The target was a 2Fe-2S ferredoxin-type domain-containing protein from Chitinophagaceae, possibly just one domain of it: MYQIKVKFEQVGRSPVVLHQVAASQSLLDICLDNGIELQHKCGASCACSTCHLYVVTGMAFLSGITSREEDFIERAENPRPESRLGCQCTLLPGTGELEIMVPDQQQFVQEEEGILL

The starting binder was an antibody Fv, made of a heavy and a light variable domain: VH: EVQLQESGPSLVKPSQTLSLTCSVTGDSATSRAVSWIRKFPGNKLEYMGYIDVSGNTYYHPSLKSRISITRDTSKNQHYLQLSSVTTEDTATYYCANFQNRYWGEGTLVTVSA VL: DIVLTQSPATLSVTPGDSVSLSCRASQSVDSFLHWYQQKSHESPRLLIKYASQLESGIPSRFSGSGSGTDFTLSINSVETEDFGMYFCQQTRSRPSTFGGGTKLEIK

Co-folded model of the target and the binder:
Amino acid sequence: MYQIKVKFEQVGRSPVVLHQVAASQSLLDICLDNGIELQHKCGASCACSTCHLYVVTGMAFLSGITSREEDFIERAENPRPESRLGCQCTLLPGTGELEIMVPDQQQFVQEEEGILL
Amino acid sequence: EVQLQESGPSLVKPSQTLSLTCSVTGDSATSRAVSWIRKFPGNKLEYMGYIDVSGNTYYHPSLKSRISITRDTSKNQHYLQLSSVTTEDTATYYCANFQNRYWGEGTLVTVSA
Amino acid sequence: DIVLTQSPATLSVTPGDSVSLSCRASQSVDSFLHWYQQKSHESPRLLIKYASQLESGIPSRFSGSGSGTDFTLSINSVETEDFGMYFCQQTRSRPSTFGGGTKLEIK
Repeated sequence: MYQIKVKFEQVGRSPVVLHQVAASQSLLDICLDNGIELQHKCGASCACSTCHLYVVTGMAFLSGITSREEDFIERAENPRPESRLGCQCTLLPGTGELEIMVPDQQQFVQEEEGILL
Repeated sequence: EVQLQESGPSLVKPSQTLSLTCSVTGDSATSRAVSWIRKFPGNKLEYMGYIDVSGNTYYHPSLKSRISITRDTSKNQHYLQLSSVTTEDTATYYCANFQNRYWGEGTLVTVSA
Repeated sequence: DIVLTQSPATLSVTPGDSVSLSCRASQSVDSFLHWYQQKSHESPRLLIKYASQLESGIPSRFSGSGSGTDFTLSINSVETEDFGMYFCQQTRSRPSTFGGGTKLEIK
């Protein structure tokens, strides 16, 4: 079971602490299941960079980064050494604490699913 | 797969500007974040900085007054400029992708009168 | 700046030996520590990302361990192609920094 602190680059948005998070889930699924919006235009298929987030601490608890994931991260705005795609970050068996940052997604506002639906 | 190649003069005089080009080719060689690293004589490596797809840059603080990293998206080329060079800037210069998985061959730049 | 101290500076071994290379950070870098090999006249080659993730195409005799400030690169049964320089890099804090390197050479 994991504890995950979710911070947001979006101004005025308070951190969320998720408790007792089970392993074997992606960070994207964890976010969506807990009402945390994270874009995923490619449907979690690692074919875009819209589920981009930052892993501030706890990278060792996540499945390894692949060259395919890196290719899409390098095409994103504001890539950082802690950048991952949420759909590709699976919690490994074990326990621990992670801290992640959801980037400001203003560049995708006009095409967000919620806006178009 | 991504391929990177540095080019530019191998000899630069003190007080001049060092200028290098990184050409990025290969599969899906569209705009991407690129970094510059140099290796001094004696095997000391220094991360110089990077530029992302939006043109945002990061520079090593010790270089910030002298360095410029730019790019031409239509040519898929990135440029390093280091002004007011001294003999201490003699190094092998590399460009690499942001994640430092793919490196250019490196180019030795000697700063000498 | 985070200082990475690699030891030993030089390691002389016979092919078939198993070795460990140390990298120590002046402050915690969590798992943001990466290992590179550089042979003579070549560019750096990524071996290990995030302290312990073996890069695709790197032989399984290479492994990495550690977190925080103390990190180890291990090579089980050194082969002749493994001789060269080894560098650690941290990407936790700006500026990103490299260790001074360990030279792995034939005894």

All the structures and binding outcomes here came from computation, and none was measured. Numbering runs sequentially along each chain rather than following an antibody scheme. Antibody residues are labelled heavy or light, and the rest belong to the target.

The site centered on a helical stretch of the target bearing Glu70, Asp71, Glu74 and Arg75, followed by a loop through Pro79 and Pro81. The heavy chain covered much of this surface, while the light chain lay over a neighboring patch running from Val56 past Met59 to Ile65. Each mutant was made from, and compared with, the best design so far, called the incumbent.

The first mutant, heavy R32I, was expected to be a weaker binder than the starting design. In CDR-H1, the arginine had formed salt bridges with Asp71 and Glu74, though it also sat near the like charge of Arg75. The mutant could not be placed on the target with confidence. Isoleucine has no charge, so giving up the salt bridges probably cost more than escaping the repulsion saved.

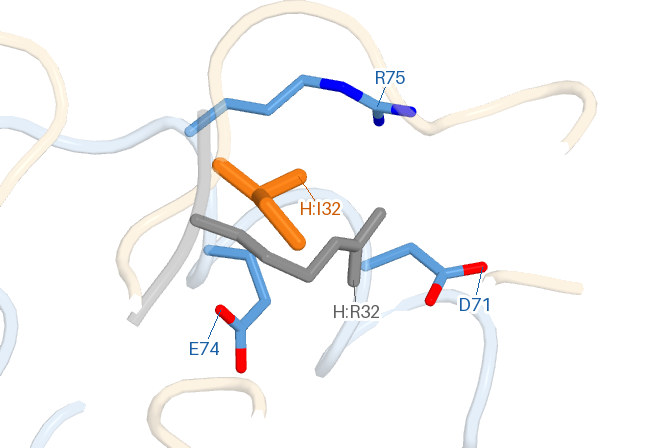
Heavy R32I beside Asp71, Glu74 and Arg75, with the old side chain in gray, the new one in orange and target residues in blue. Here and below, any dashes link polar atoms that lie close in one sampled model; the discussion ignores those that don't recur across predictions.

Light F32R and light Y50S together gave a mutant expected to be a much weaker binder. Light Phe32, in CDR-L1, had rested against Met59 and Glu82. Light Tyr50, in CDR-L2, had covered Met59 and Ile65 and hydrogen bonded to the Pro81 backbone. No reliable pose emerged. Removing both rings plausibly stripped the cover from a hydrophobic patch, but their shares of the loss could not be separated.

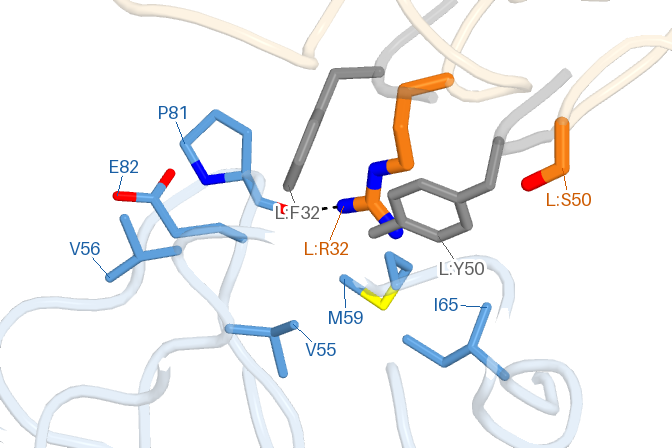
Light F32R and light Y50S, shown with Met59, Ile65, Pro81 and Glu82.

A weaker binder was also predicted when heavy N56Q was paired with heavy F98M. The CDR-H2 asparagine had hydrogen bonded to Asn78, and the CDR-H3 phenylalanine had lain against Glu74, Pro79, Arg80 and Pro81. The new binding geometry was uncertain. A longer amide might have overshot its partner, or methionine might have been a poor substitute for a flat ring against prolines.

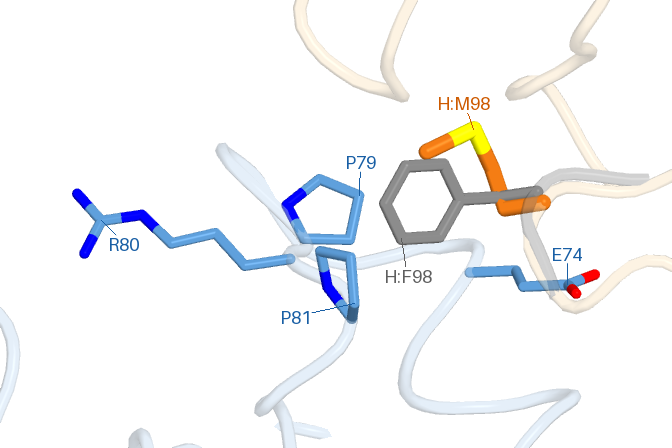
Heavy F98M, laid onto the earlier design's pose, with Glu74, Pro79, Arg80 and Pro81.

With heavy F98R and light F32Y, the expectation was a much weaker binder. The first mutation replaced the ring beside the prolines with a positive charge near Arg80, and the second added a hydroxyl to the ring touching Met59 and Glu82. Either could have disturbed the packing, and there was no trustworthy pose to show which did.

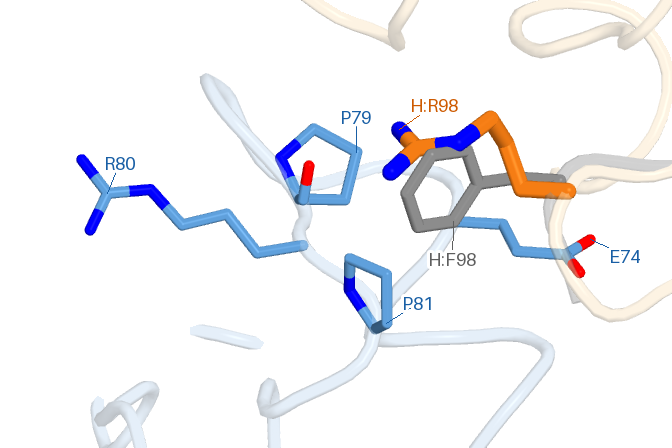
Heavy F98R, overlaid on the earlier design's pose, near Glu74, Pro79, Arg80 and Pro81.

Light F32M was expected to bind about as well as the incumbent. Where phenylalanine had touched Met59 and Glu82, methionine touched Pro81 and Glu82. A flexible, nonpolar side chain apparently could trade one hydrophobic neighbor for another, so a ring was not essential here. With nothing gained, the starting design stayed in place.

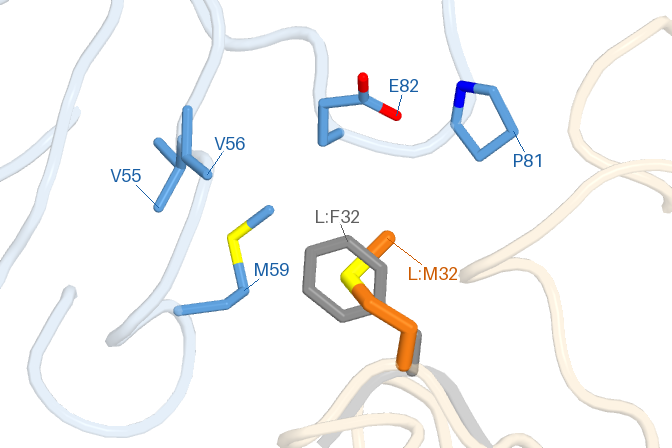
Light F32M among Met59, Pro81 and Glu82.

At the same position, light F32I was expected to make a much weaker binder. Nothing dependable could be said about what replaced the contacts with Met59 and Glu82. Since methionine had been tolerated, hydrophobicity alone seemed insufficient. Isoleucine is shorter and branches next to the backbone, which may have kept it from fitting the same space.

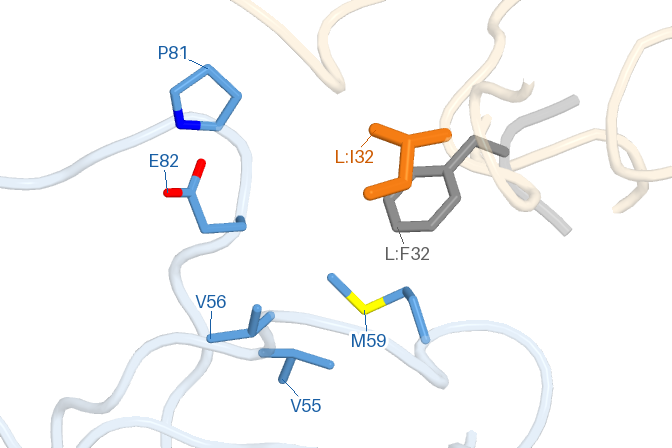
Light F32I with Met59, Pro81 and Glu82 nearby.

The prediction for light D30Q was a much weaker binder. This CDR-L1 aspartate had made a hydrogen bond to the backbone of Gly58, and the mutant had no well-defined position on the target. Glutamine can hydrogen bond too, but it is longer and neutral, so reach or charge may have mattered.

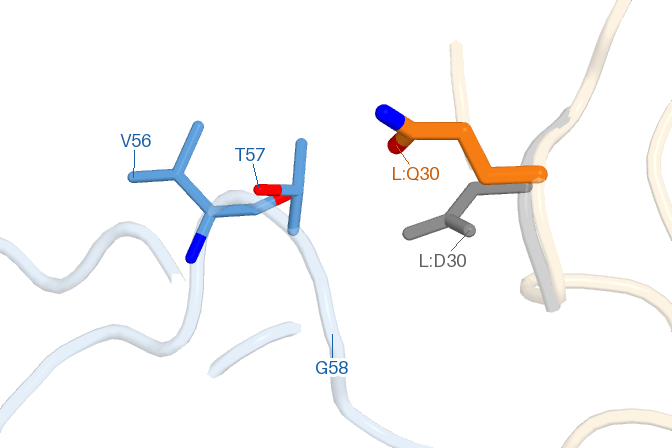
Light D30Q, set onto the earlier design's pose, beside Val56, Thr57 and Gly58.

Heavy R101L, in CDR-H3, was expected to be a weaker binder. The arginine had leaned on Ser67 and formed a salt bridge with Glu70. Although the mutant's placement was unresolved, leucine offers neither charge nor hydrogen bonds, making it a likely mismatch for this polar end of the helix.

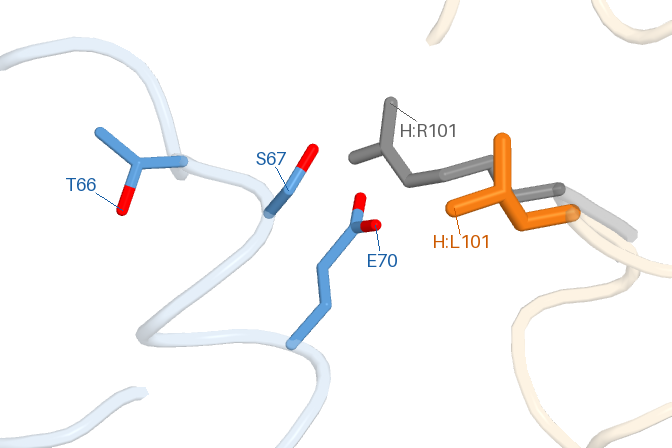
Heavy R101L next to Thr66, Ser67 and Glu70.

Light S31N likewise gave a predicted weaker binder. The CDR-L1 serine had only grazed Met59 and Ala60, and the asparagine version yielded no convincing pose. Such faint contact did not explain the loss, though there may have been little room for a larger side chain.

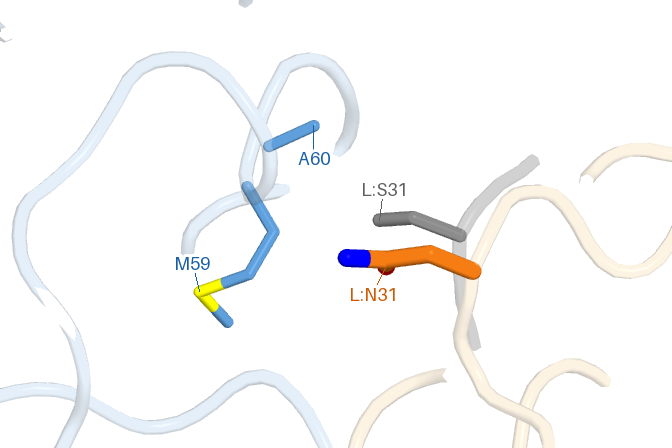
Light S31N facing Met59 and Ala60.

For light D30L, a much weaker binder was expected. Leucine's side chain could not replace the hydrogen bond to the Gly58 backbone, and again the complex was poorly defined. Taken with the glutamine result, this suggested a preference for a short, acidic residue.

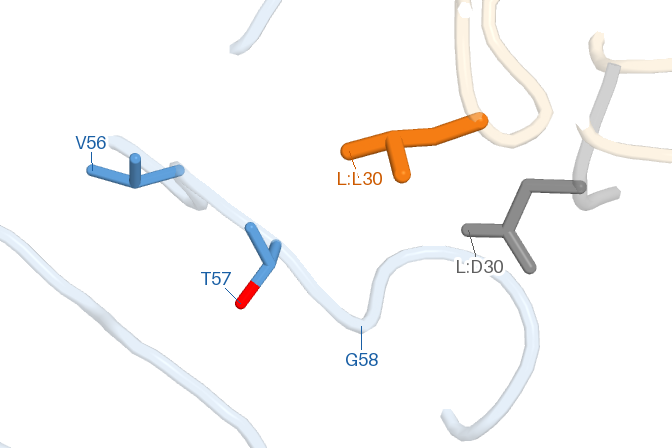
Light D30L alongside Val56, Thr57 and Gly58.

Light T91L, in CDR-L3, was expected to be a stronger binder. Both threonine and leucine sat against Pro81, but leucine's larger, wholly nonpolar side chain was plausibly the better partner for a proline ring. Elsewhere, heavy Tyr50 gained a hydrogen bond to the Pro79 backbone, while heavy Phe98 lost touch with Pro81. This mutant became the incumbent.

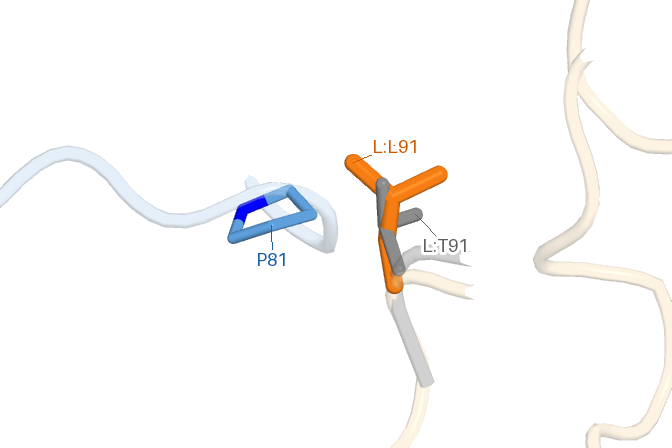
Light T91L against Pro81.

Adding light S31W produced what was expected to be a much weaker binder. A serine that had just brushed Met59 and Ala60 became the bulkiest residue available, and no credible pose was found. Crowding would account for both this and the asparagine result, though it remained an inference.

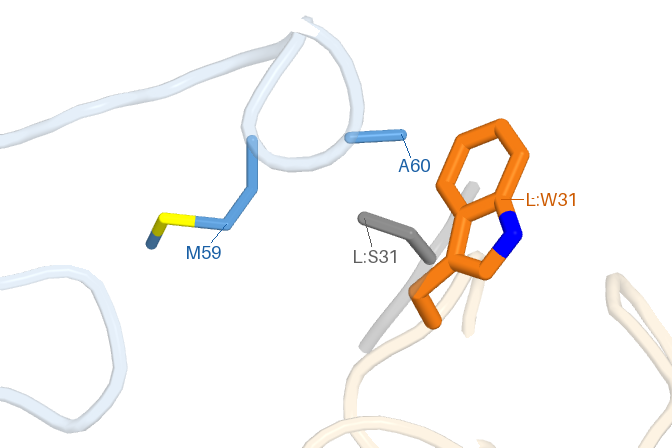
Light S31W near Met59 and Ala60.

Heavy Q99F, in CDR-H3, was expected to be a much stronger binder. Glutamine had lain against Glu70 and Glu74, with its backbone hydrogen bonded to Glu74. Phenylalanine kept all of that and also reached Ile65 and Ile73, so the gain probably came from covering hydrophobic surface beside the acidic residues. Heavy Phe98 regained Pro81, and heavy Val53 picked up Ala76. The new incumbent carried both light T91L and heavy Q99F.

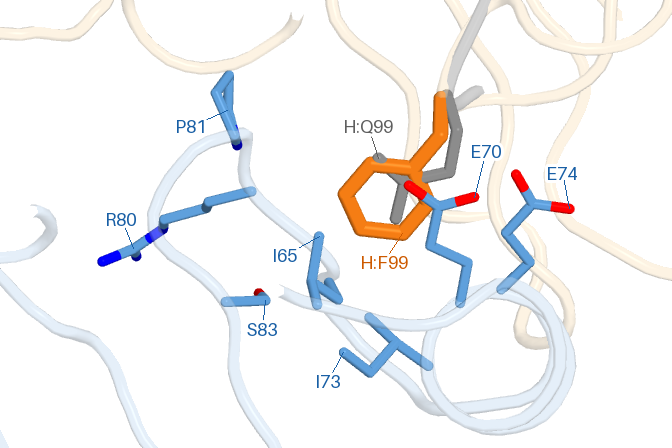
Heavy Q99F among Ile65, Glu70, Ile73 and Glu74.

Combining heavy F99Y with heavy R101Y led to a predicted much weaker binder. Heavy Tyr99 still touched Glu70, Ile73 and Glu74, but lost Ile65 and the backbone hydrogen bond to Glu74. Heavy Arg101 had by now been contacting Ser67 rather than Glu70, and its replacement left Ser67 to hydrogen bond with Glu70. CDR-H2 also lost its hydrogen bonds to Pro79 and the Asn78 side chain, and new light-chain contacts, including a salt bridge from light Arg92 to Glu82, did not compensate. A hydroxyl near the isoleucines may have been unwelcome, but neither mutation was tried alone.

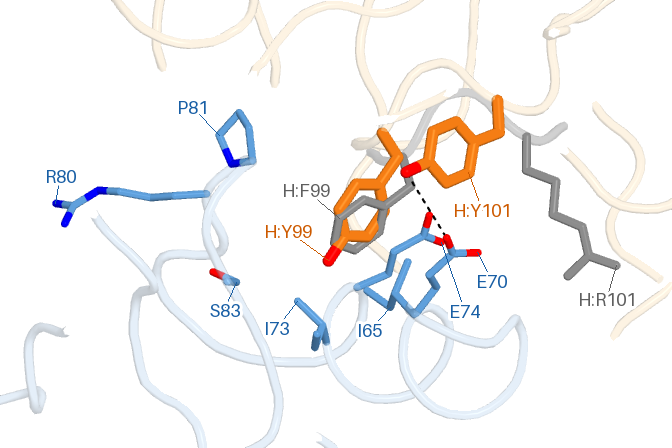
Heavy F99Y and heavy R101Y, shown with Ile65, Glu70, Ile73 and Glu74.

The mutant carrying heavy N97T and light Q53W was expected to be a stronger binder. In CDR-H3, threonine gave up the asparagine's hydrogen bond to Glu74 and kept only marginal contact. In CDR-L2, glutamine had touched Gly64 and hydrogen bonded to the Ile65 backbone, whereas tryptophan lost that bond but spread across Met59, Ser63, Gly64 and Ile65. Heavy Val53 slipped off Ala76. Broader packing may have outweighed the lost hydrogen bonds, although neither mutation could be credited separately. Both passed into the incumbent.

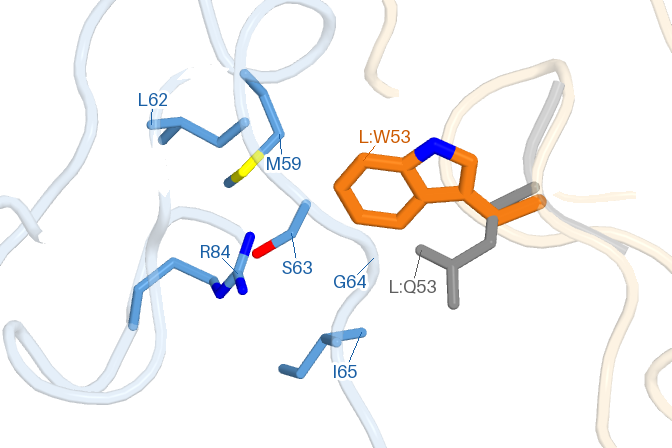
Light Q53W over Met59, Ser63, Gly64 and Ile65.

Heavy F98W was expected to be a much weaker binder. Tryptophan still lay against Glu74, Pro79, Arg80 and Pro81, but the backbone hydrogen bond that heavy Phe98 had been making to Glu74 disappeared, as did the one from heavy Tyr50 to Pro79. Heavy Arg101 shifted and gained contacts, including a salt bridge with Asp71, without making up the difference. The larger ring may have nudged the surrounding loops out of position.

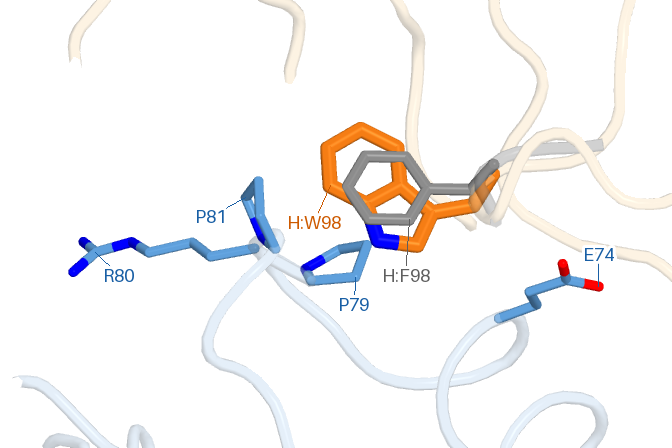
Heavy F98W with Glu74, Pro79, Arg80 and Pro81.

The best design overall therefore carried heavy N97T and Q99F with light Q53W and T91L. It had a confidently modelled interface and was expected to be a much stronger binder than the start.

Its sequence was: VH: EVQLQESGPSLVKPSQTLSLTCSVTGDSATSRAVSWIRKFPGNKLEYMGYIDVSGNTYYHPSLKSRISITRDTSKNQHYLQLSSVTTEDTATYYCATFFNRYWGEGTLVTVSA VL: DIVLTQSPATLSVTPGDSVSLSCRASQSVDSFLHWYQQKSHESPRLLIKYASWLESGIPSRFSGSGSGTDFTLSINSVETEDFGMYFCQQLRSRPSTFGGGTKLEIK

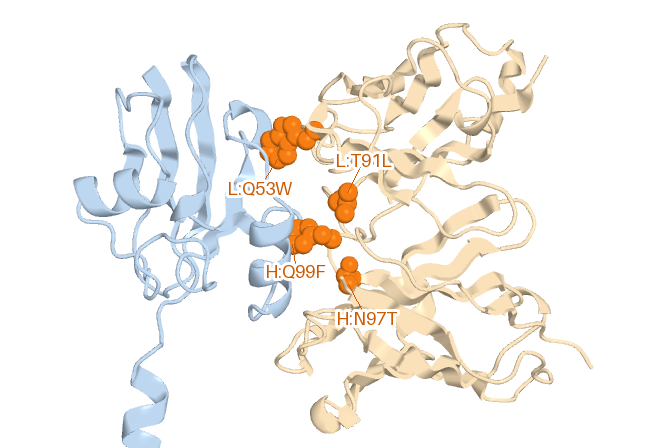
The final complex, with the target in pale blue, the binder in pale orange and side chains that differ from the start as orange spheres.

For this target, the predictions favored nonpolar packing around a polar anchor. The anchor was Glu74, held by heavy Arg32, which also paired with Asp71, and by the backbones of heavy residues 33, 98 and 99. Around it, they favored phenylalanine at heavy 99 to reach Ile65 and Ile73, phenylalanine at heavy 98 along the proline-rich loop, and leucine at light 91 against Pro81. Light 32 accepted phenylalanine or methionine. Light Tyr50 and Trp53 covered the Met59 patch, although neither was tested in isolation.

The predictions also favored keeping arginine at heavy 101, a small residue at light 31 and aspartate at light 30, even though that aspartate's hydrogen bond was absent from the final model. They argued against swapping heavy Arg32 or Arg101 for aliphatic residues, putting isoleucine at light 32, or adding bulk at light 31 or heavy 98. Larger hydrophobic side chains seemed to help only where the target offered both room and nonpolar surface to meet them.